Engineer: The target is a phage distal tail protein from Blautia sp.: MISTFEINIQADPFKCQNYQTVTVSQATSTKMAVQGDFETPCIIELTPINDTISFTIKGAARNPVTGQPEDITIKNLKQGKKVIIDGEACTVLQGVTNKFADADMWEFPSLLPGNNSLTFSSALCEVTIKYKPRYF

The starting binder is a nanobody: QVQLQESGGGLVQAGGSLRLSCAASGSTFSILDFGWYRQAPGKQRELLASIDPDGKREYADSVKDRFTISRDNAKNTVYLQINSLKPEDTAVYYCNSVLFRRGGRPPIYWGQGTQVTVSS

Folding the sequences together gives this model.
Amino acid sequence: MISTFEINIQADPFKCQNYQTVTVSQATSTKMAVQGDFETPCIIELTPINDTISFTIKGAARNPVTGQPEDITIKNLKQGKKVIIDGEACTVLQGVTNKFADADMWEFPSLLPGNNSLTFSSALCEVTIKYKPRYF
Amino acid sequence: QVQLQESGGGLVQAGGSLRLSCAASGSTFSILDFGWYRQAPGKQRELLASIDPDGKREYADSVKDRFTISRDNAKNTVYLQINSLKPEDTAVYYCNSVLFRRGGRPPIYWGQGTQVTVSS
Repeated sequence: MISTFEINIQADPFKCQNYQTVTVSQATSTKMAVQGDFETPCIIELTPINDTISFTIKGAARNPVTGQPEDITIKNLKQGKKVIIDGEACTVLQGVTNKFADADMWEFPSLLPGNNSLTFSSALCEVTIKYKPRYF
Repeated sequence: QVQLQESGGGLVQAGGSLRLSCAASGSTFSILDFGWYRQAPGKQRELLASIDPDGKREYADSVKDRFTISRDNAKNTVYLQINSLKPEDTAVYYCNSVLFRRGGRPPIYWGQGTQVTVSS
């Protein structure tokens, strides 16, 4: 599968770095050692193996003031229909369709420097996480 | 390989109840994920309820208060209790299952379906 990403030329001199990619199949958790010095937005792709009423991701978002964890839930997932939760673009898309009406989330996904532990409500989606570590 | 066989359908009066069964064979039942679907004539198949290997259940909003999914690992069977039936619940009811396994994409298995007809 060919992944796409977008570069924001106006705001960030670090945009030339390669994405790091983690794929989770048939599992409900992953641990990621994220390099860099800053919290970095990430892109989470969900590919449902079977139709799924809801799918919840824990550990990928947090309140920017308090730091408290915030869950991300996507509803009405259809077998084989990828949903992209894009923390860089701040969009939730299924193909070209805005999927945000089916999203229950307060914050877009990001990863902290160091160890991140993400958990998923089921193994019904293959999950791909893409990010670029940010350095001073 | 997983084989699924639905049963328990039939003709029932509005307001009545049925318990549908989905008997599974051909693999270890306790690792299977199950869903109950229905398809009325001329309509798309819709997911009604799901149950995972740990017994976690979810329901579509359209049936949340009337339908109950359950599993009995000793009998290798998943059930759908359907209460307060309405004529619009008339459909063929299907179960499906996902077999999680090492290597390759997990296969999905479907039963043949069981007809539920609700008379007014």

Where does it sit?

Analyst: Mostly on target loops, at Gln26, Ile49 through Ile53, Gln79, Ser121 and Leu124, beside strand residues Ser54 and Glu126. Numbering is sequential along each chain, not an antibody scheme. All structures and binding effects here are computed, not measured.

Engineer: What do the binder mutations Phe100Gln, Arg105Lys and Pro106Leu do?

Analyst: In CDR3, Phe100 touches target Gln26, Ala123 and Leu124, Pro106 touches target Gln26 and Ile49, and Arg105 has no steady partner. The calculation strongly disfavors the trial. No reliable pose emerges, so contacts cannot explain why.

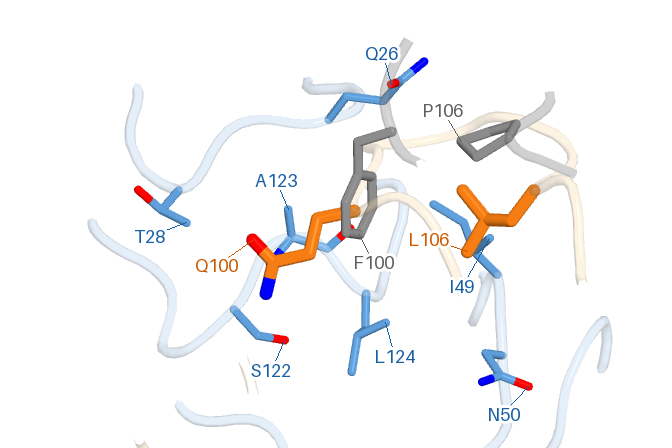
Phe100Gln and Pro106Leu overlaid on the earlier pose, with old side chains gray, new ones orange, and target residues, including Gln26 and Leu124, blue. Here and below, any dashes link polar atoms that lie close in one sampled model; the text counts only contacts that most of the models share.

Engineer: And Ser50Asn, Arg102Lys and Pro106Gly?

Analyst: Binder Ser50, in CDR2, grazes target Ile53, while Arg102 makes no lasting contact. A much weaker binder is expected, with no dependable placement. Replacing rigid proline with glycine may loosen CDR3.

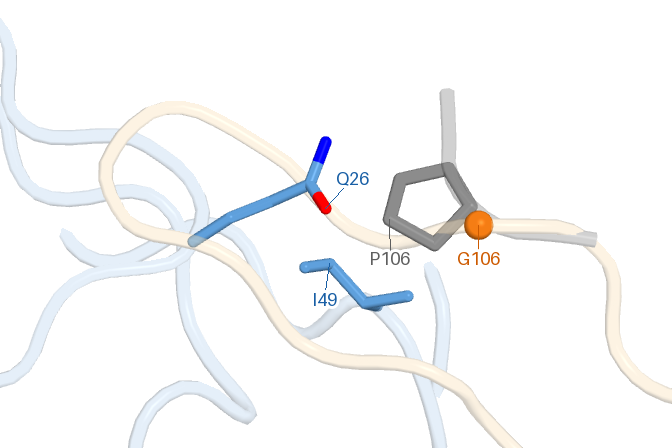
Pro106Gly overlaid near target Gln26 and Ile49.

Engineer: What about Asp33Ile, Val98Ile and Pro106Arg?

Analyst: Asp33, in CDR1, rests against target Leu124, and Val98, in CDR3, against target Asn50. The set is computed to be very unfavorable. The geometry is uncertain, though larger side chains could crowd the site.

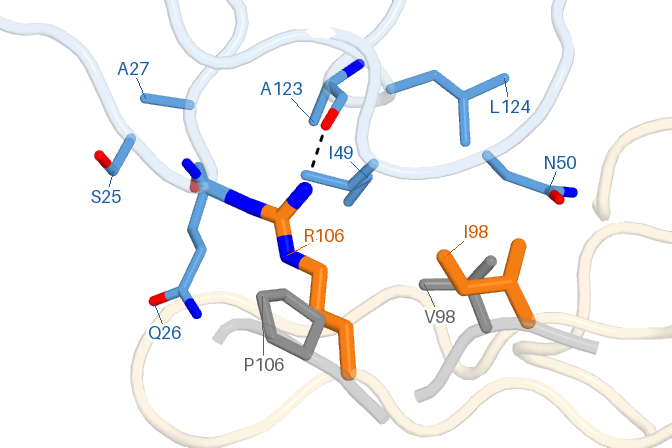
Pro106Arg and Val98Ile near target Gln26, Ile49 and Asn50.

Engineer: Arg101Tyr, Arg105Tyr and Ile108Pro?

Analyst: In CDR3, Arg101's backbone hydrogen-bonds to target Gln26, and Ile108 lies against target Asn50 and Gln79. The calculation heavily disfavors this variant and cannot place it confidently. Proline might distort the backbone at the loop's end.

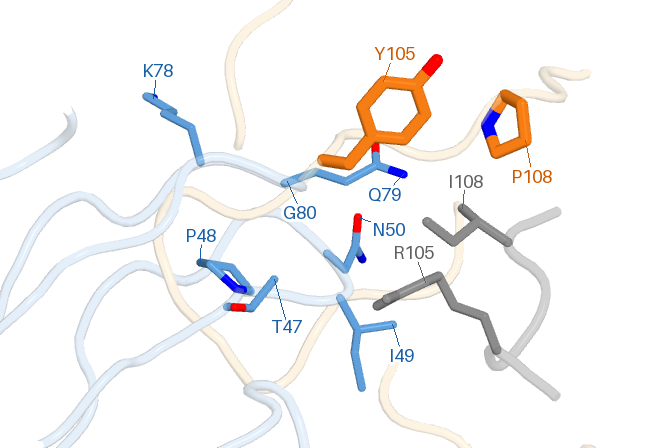
Arg105Tyr and Ile108Pro overlaid near target Thr47, Asn50 and Gln79.

Engineer: How do Asp33Leu, Arg101Ala and Ile108Pro fare?

Analyst: The original residues meet target Leu124, Gln26, Asn50 and Gln79. This is expected to be a far weaker binder, its pose unresolved. Ile108Pro recurs, but the lost charges could also matter.

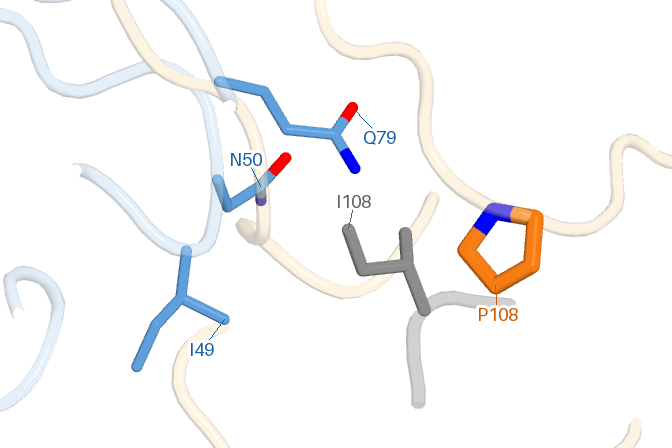
Ile108Pro overlaid near target Asn50 and Gln79.

Engineer: Asp33Ala, Glu58Leu and Ile108Tyr?

Analyst: Glu58, in CDR2, touches target Ile53 and hydrogen-bonds to target Ser54. The computed effect is highly unfavorable, leaving no trustworthy contacts. Leucine's side chain cannot hydrogen-bond, which may contribute.

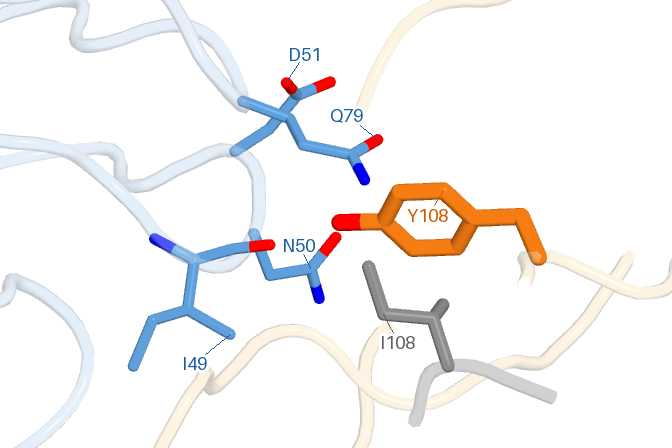
Ile108Tyr overlaid near target Asn50, Asp51 and Gln79.

Engineer: What happens with Ser50Thr, Asn96Ser and Ile108Met?

Analyst: Asn96, in CDR3, hydrogen-bonds to target Asn50, which binder Ile108 also touches. The trial is sharply disfavored by the calculation. Its pose is unreliable, but serine may be too short to keep that bond.

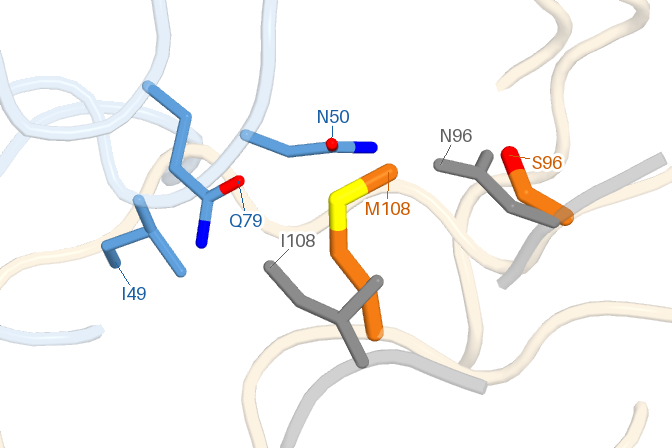
Ile108Met and Asn96Ser overlaid near target Asn50 and Gln79.

Engineer: Lys56Tyr, Glu58Gln and Arg101Pro?

Analyst: Lys56, in CDR2, hydrogen-bonds to the backbone of target Ser121; the others bond to target Ser54 and Gln26. Much weaker binding is expected, without a settled pose. Losing lysine's amine or constraining CDR3 could be responsible, but neither is isolated.

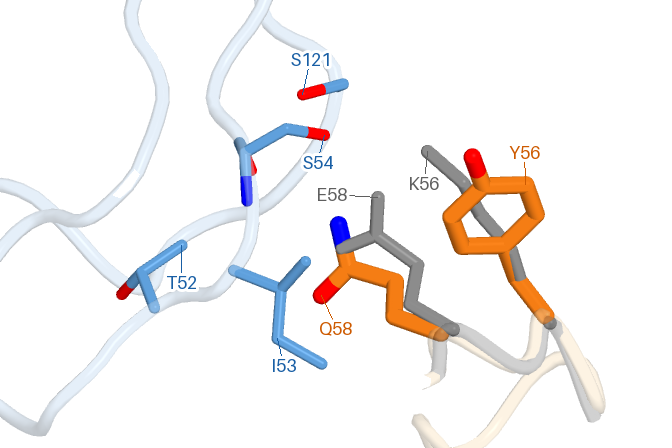
Glu58Gln and Lys56Tyr overlaid near target Ile53, Ser54 and Ser121.

Engineer: And Asn96Thr, Gly104Tyr and Ile108Gly?

Analyst: Gly104, in CDR3, only brushes target Gln26, while the others meet target Asn50. The combination is computed to be very unfavorable. There are no dependable contacts to explain it.

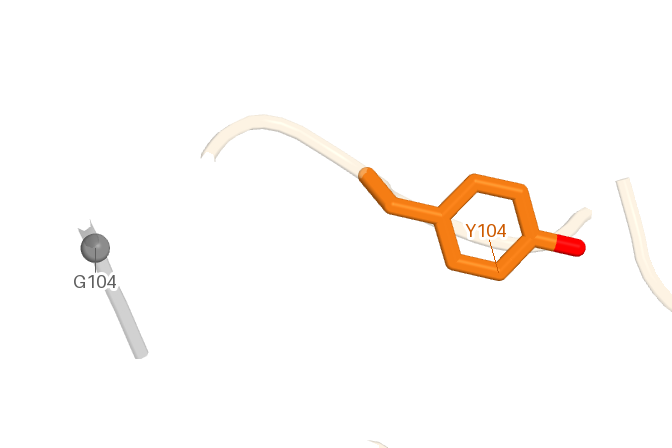
Gly104Tyr overlaid on the earlier pose, with no target residue close enough to draw.

Engineer: Ser50Val, Gly104Glu and Ile108Leu?

Analyst: The serine and glycine skim target Ile53 and Gln26, and the isoleucine meets target Asn50 and Gln79. The calculation strongly disfavors the changes and yields no clear pose. The small residues may have little room to grow.

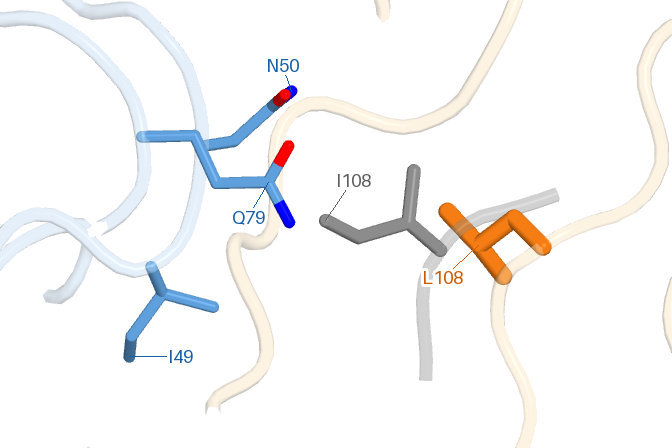
Ile108Leu overlaid near target Ile49, Asn50 and Gln79.

Engineer: What about Lys56Val, Glu58Asp and Ile108Leu?

Analyst: Binder Lys56 and Glu58 reach target Ser121 and Ser54. A far weaker binder is expected. Placement is uncertain, although shortened side chains might miss those hydrogen bonds, even with aspartate keeping the charge.

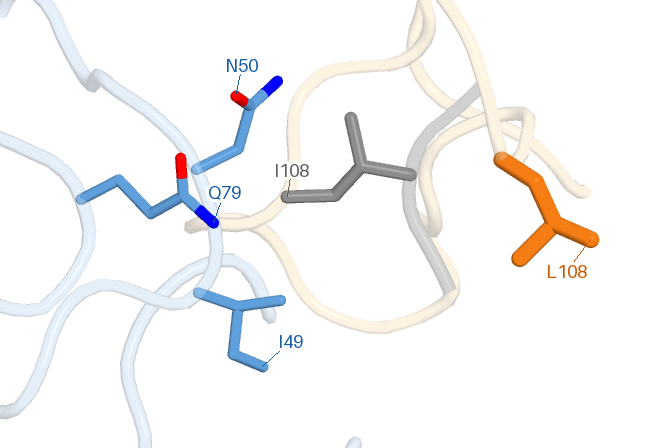
Ile108Leu overlaid beside target Asn50 and Gln79.

Engineer: Asp33Lys, Glu58Ser and Ile108Gly?

Analyst: The acids contact target Leu124, Ile53 and Ser54. This trial is computed to be highly unfavorable, with no convincing pose. Charge reversal, shorter reach and lost packing are all possible causes.

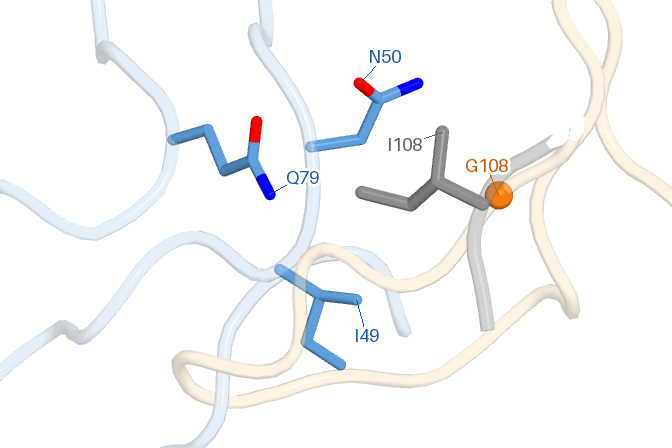
Ile108Gly overlaid near target Asn50 and Gln79.

Engineer: How about Phe100Leu, Arg101Lys and Pro106Arg?

Analyst: Each original residue contacts target Gln26. The calculation disfavors the variant by a wide margin, and its contacts are unresolved. As with earlier Pro106 replacements, the loop's shape may suffer.

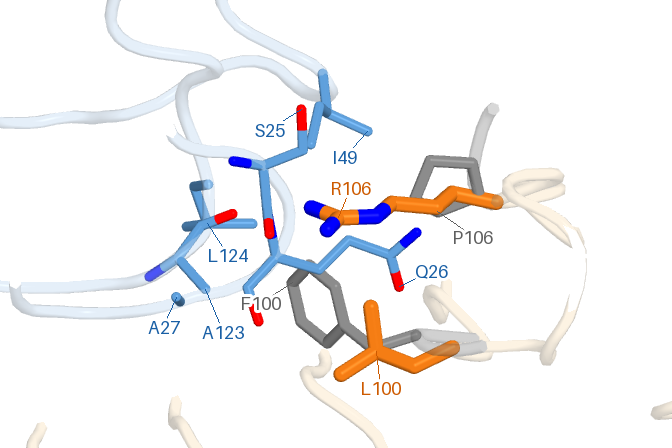
Pro106Arg and Phe100Leu overlaid near target Gln26, Ile49 and Leu124.

Engineer: Asn96Gln, Val98Ile and Pro106Trp?

Analyst: Binder Asn96 and Val98 meet target Asn50, and Pro106 meets target Gln26 and Ile49. Binding is expected to be much weaker. No firm pose results; every side chain grows, so crowding is plausible.

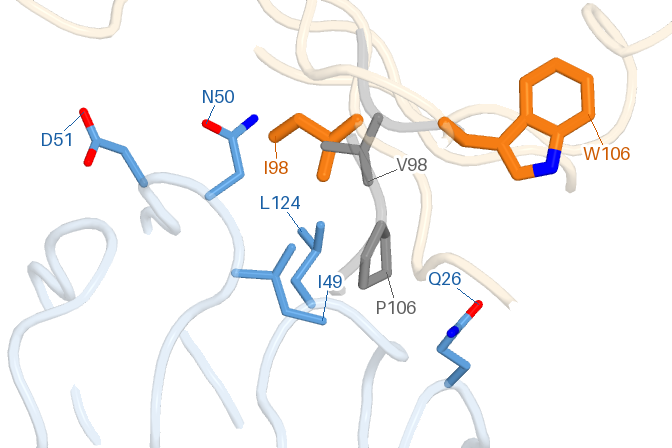
Pro106Trp and Val98Ile overlaid near target Gln26, Ile49 and Asn50.

Engineer: And Asp33Trp, Asn96Gly and Phe100Lys?

Analyst: Binder Asp33 and Phe100 share target Leu124, and Asn96 bonds to target Asn50. The computed result is very unfavorable and the pose doubtful. Removing the Asn96 amide may contribute. The starting design remains the running best.

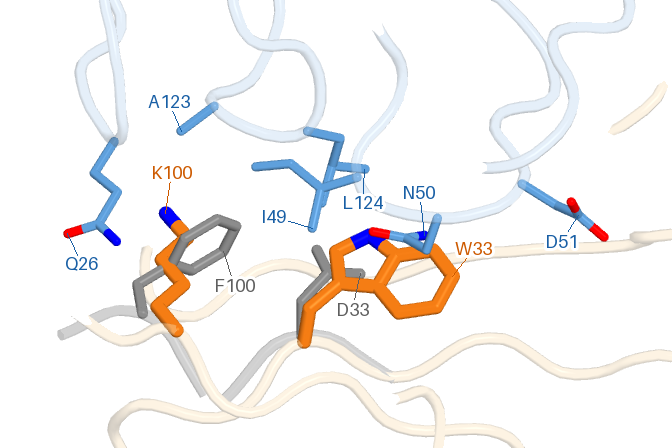
Phe100Lys and Asp33Trp near target Asn50 and Leu124.

Engineer: Glu58Gln, Phe100Ala and Ile108Val?

Analyst: On the target, the glutamate touches Ile53 and Ser54, the phenylalanine Gln26, Ala123 and Leu124, and the isoleucine Asn50 and Gln79. The calculation favors this trial, which becomes the running best.

Gln58 lies against target Ile53 and Ser54, hydrogen-bonding to the latter's backbone. Ala100 keeps target Ala123 and Leu124, and Val108 keeps target Asn50 and Gln79. Binder Arg105 gains contact with target Thr47 and a salt bridge to target Glu126, while target Gln26 loses its bond to binder Arg101 and its contact with binder Pro106.

Smaller side chains may let CDR3 resettle, with valine preserving isoleucine's branching near the backbone. No single mutation can take the credit.

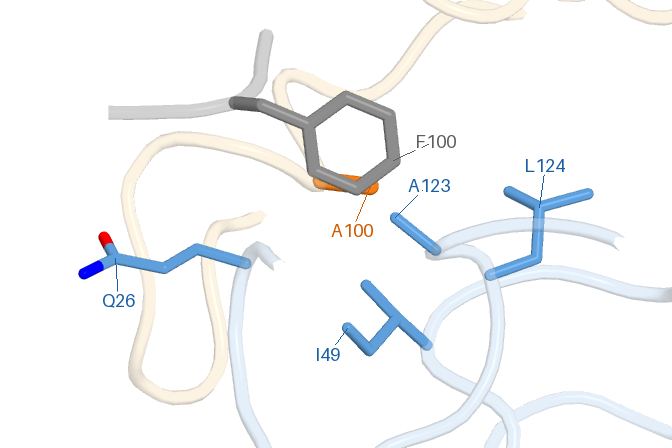
Phe100Ala near target Gln26, Ala123 and Leu124.

Engineer: On that design, what do Asp33Glu, Phe34Trp and Pro53Asp do?

Analyst: Binder Asp33 touches target Leu124; Phe34 in CDR1 and Pro53 in CDR2 have no steady target contact. The variant is expected to be a stronger binder and becomes the running best.

Glu33 keeps target Leu124 and adds a hydrogen bond to target Asn50. Binder Leu32 and Val98 now meet target Leu124, and Gly104's backbone bonds to target Gln26. Binder Ala100 leaves target Ala123 and Leu124, and binder Tyr37 loses its hydrogen bond to target Asp51.

Glutamate's extra carbon plausibly supplies the reach for its new bond. Binder Trp34 and Asp53 still lack steady target contacts, but could act indirectly.

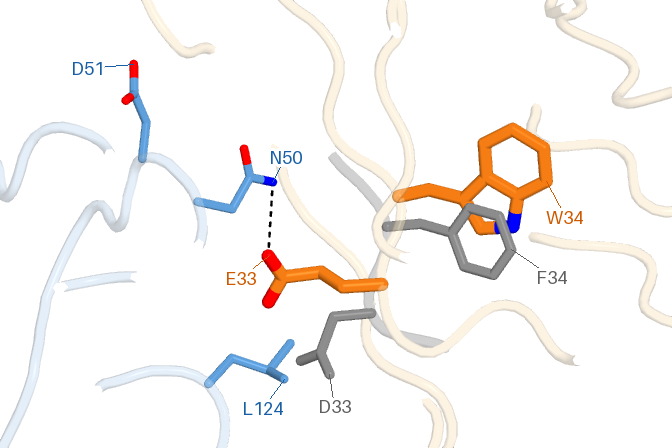
Asp33Glu and Phe34Trp near target Asn50, Asp51 and Leu124.

Engineer: Which design is best overall?

Analyst: The one carrying Asp33Glu, Phe34Trp, Pro53Asp, Glu58Gln, Phe100Ala and Ile108Val. It has a confidently modelled interface and is expected to be a far stronger binder than the start: QVQLQESGGGLVQAGGSLRLSCAASGSTFSILEWGWYRQAPGKQRELLASIDDDGKRQYADSVKDRFTISRDNAKNTVYLQINSLKPEDTAVYYCNSVLARRGGRPPVYWGQGTQVTVSS

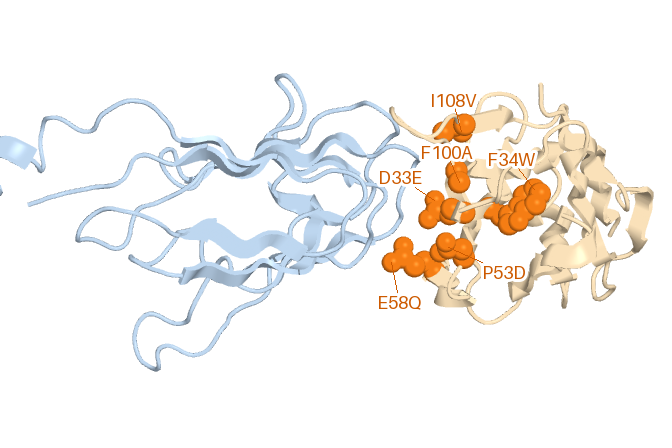
The final complex, with the target pale blue, the binder pale orange and the changed side chains as orange spheres.

Engineer: So what does this target want from a binder?

Analyst: The predictions favor hydrogen-bonding partners around target Asn50, supplied by binder Glu33, Tyr37 and Asn96. They favor aliphatic packing on target Leu124 from binder Leu32 and Val98, and on target Asp51 through Ile53 from framework Leu47. Long polar side chains, binder Lys56 and Gln58, reach the target backbone at Ser121 and Ser54. In CDR3, Gly104, Arg105 and Pro106 cover target Gln26 and Ile49 in the final model, which does not show the earlier salt bridge.

Alanine at binder position 100 and valine at 108 are compatible, though neither is a final contact. The calculation disfavors combinations that replace Asn96 or Pro106, remove the acid at 33, shorten 58, or put the other tested residues at 108. Because the mutations come in groups, each of these preferences is an inference.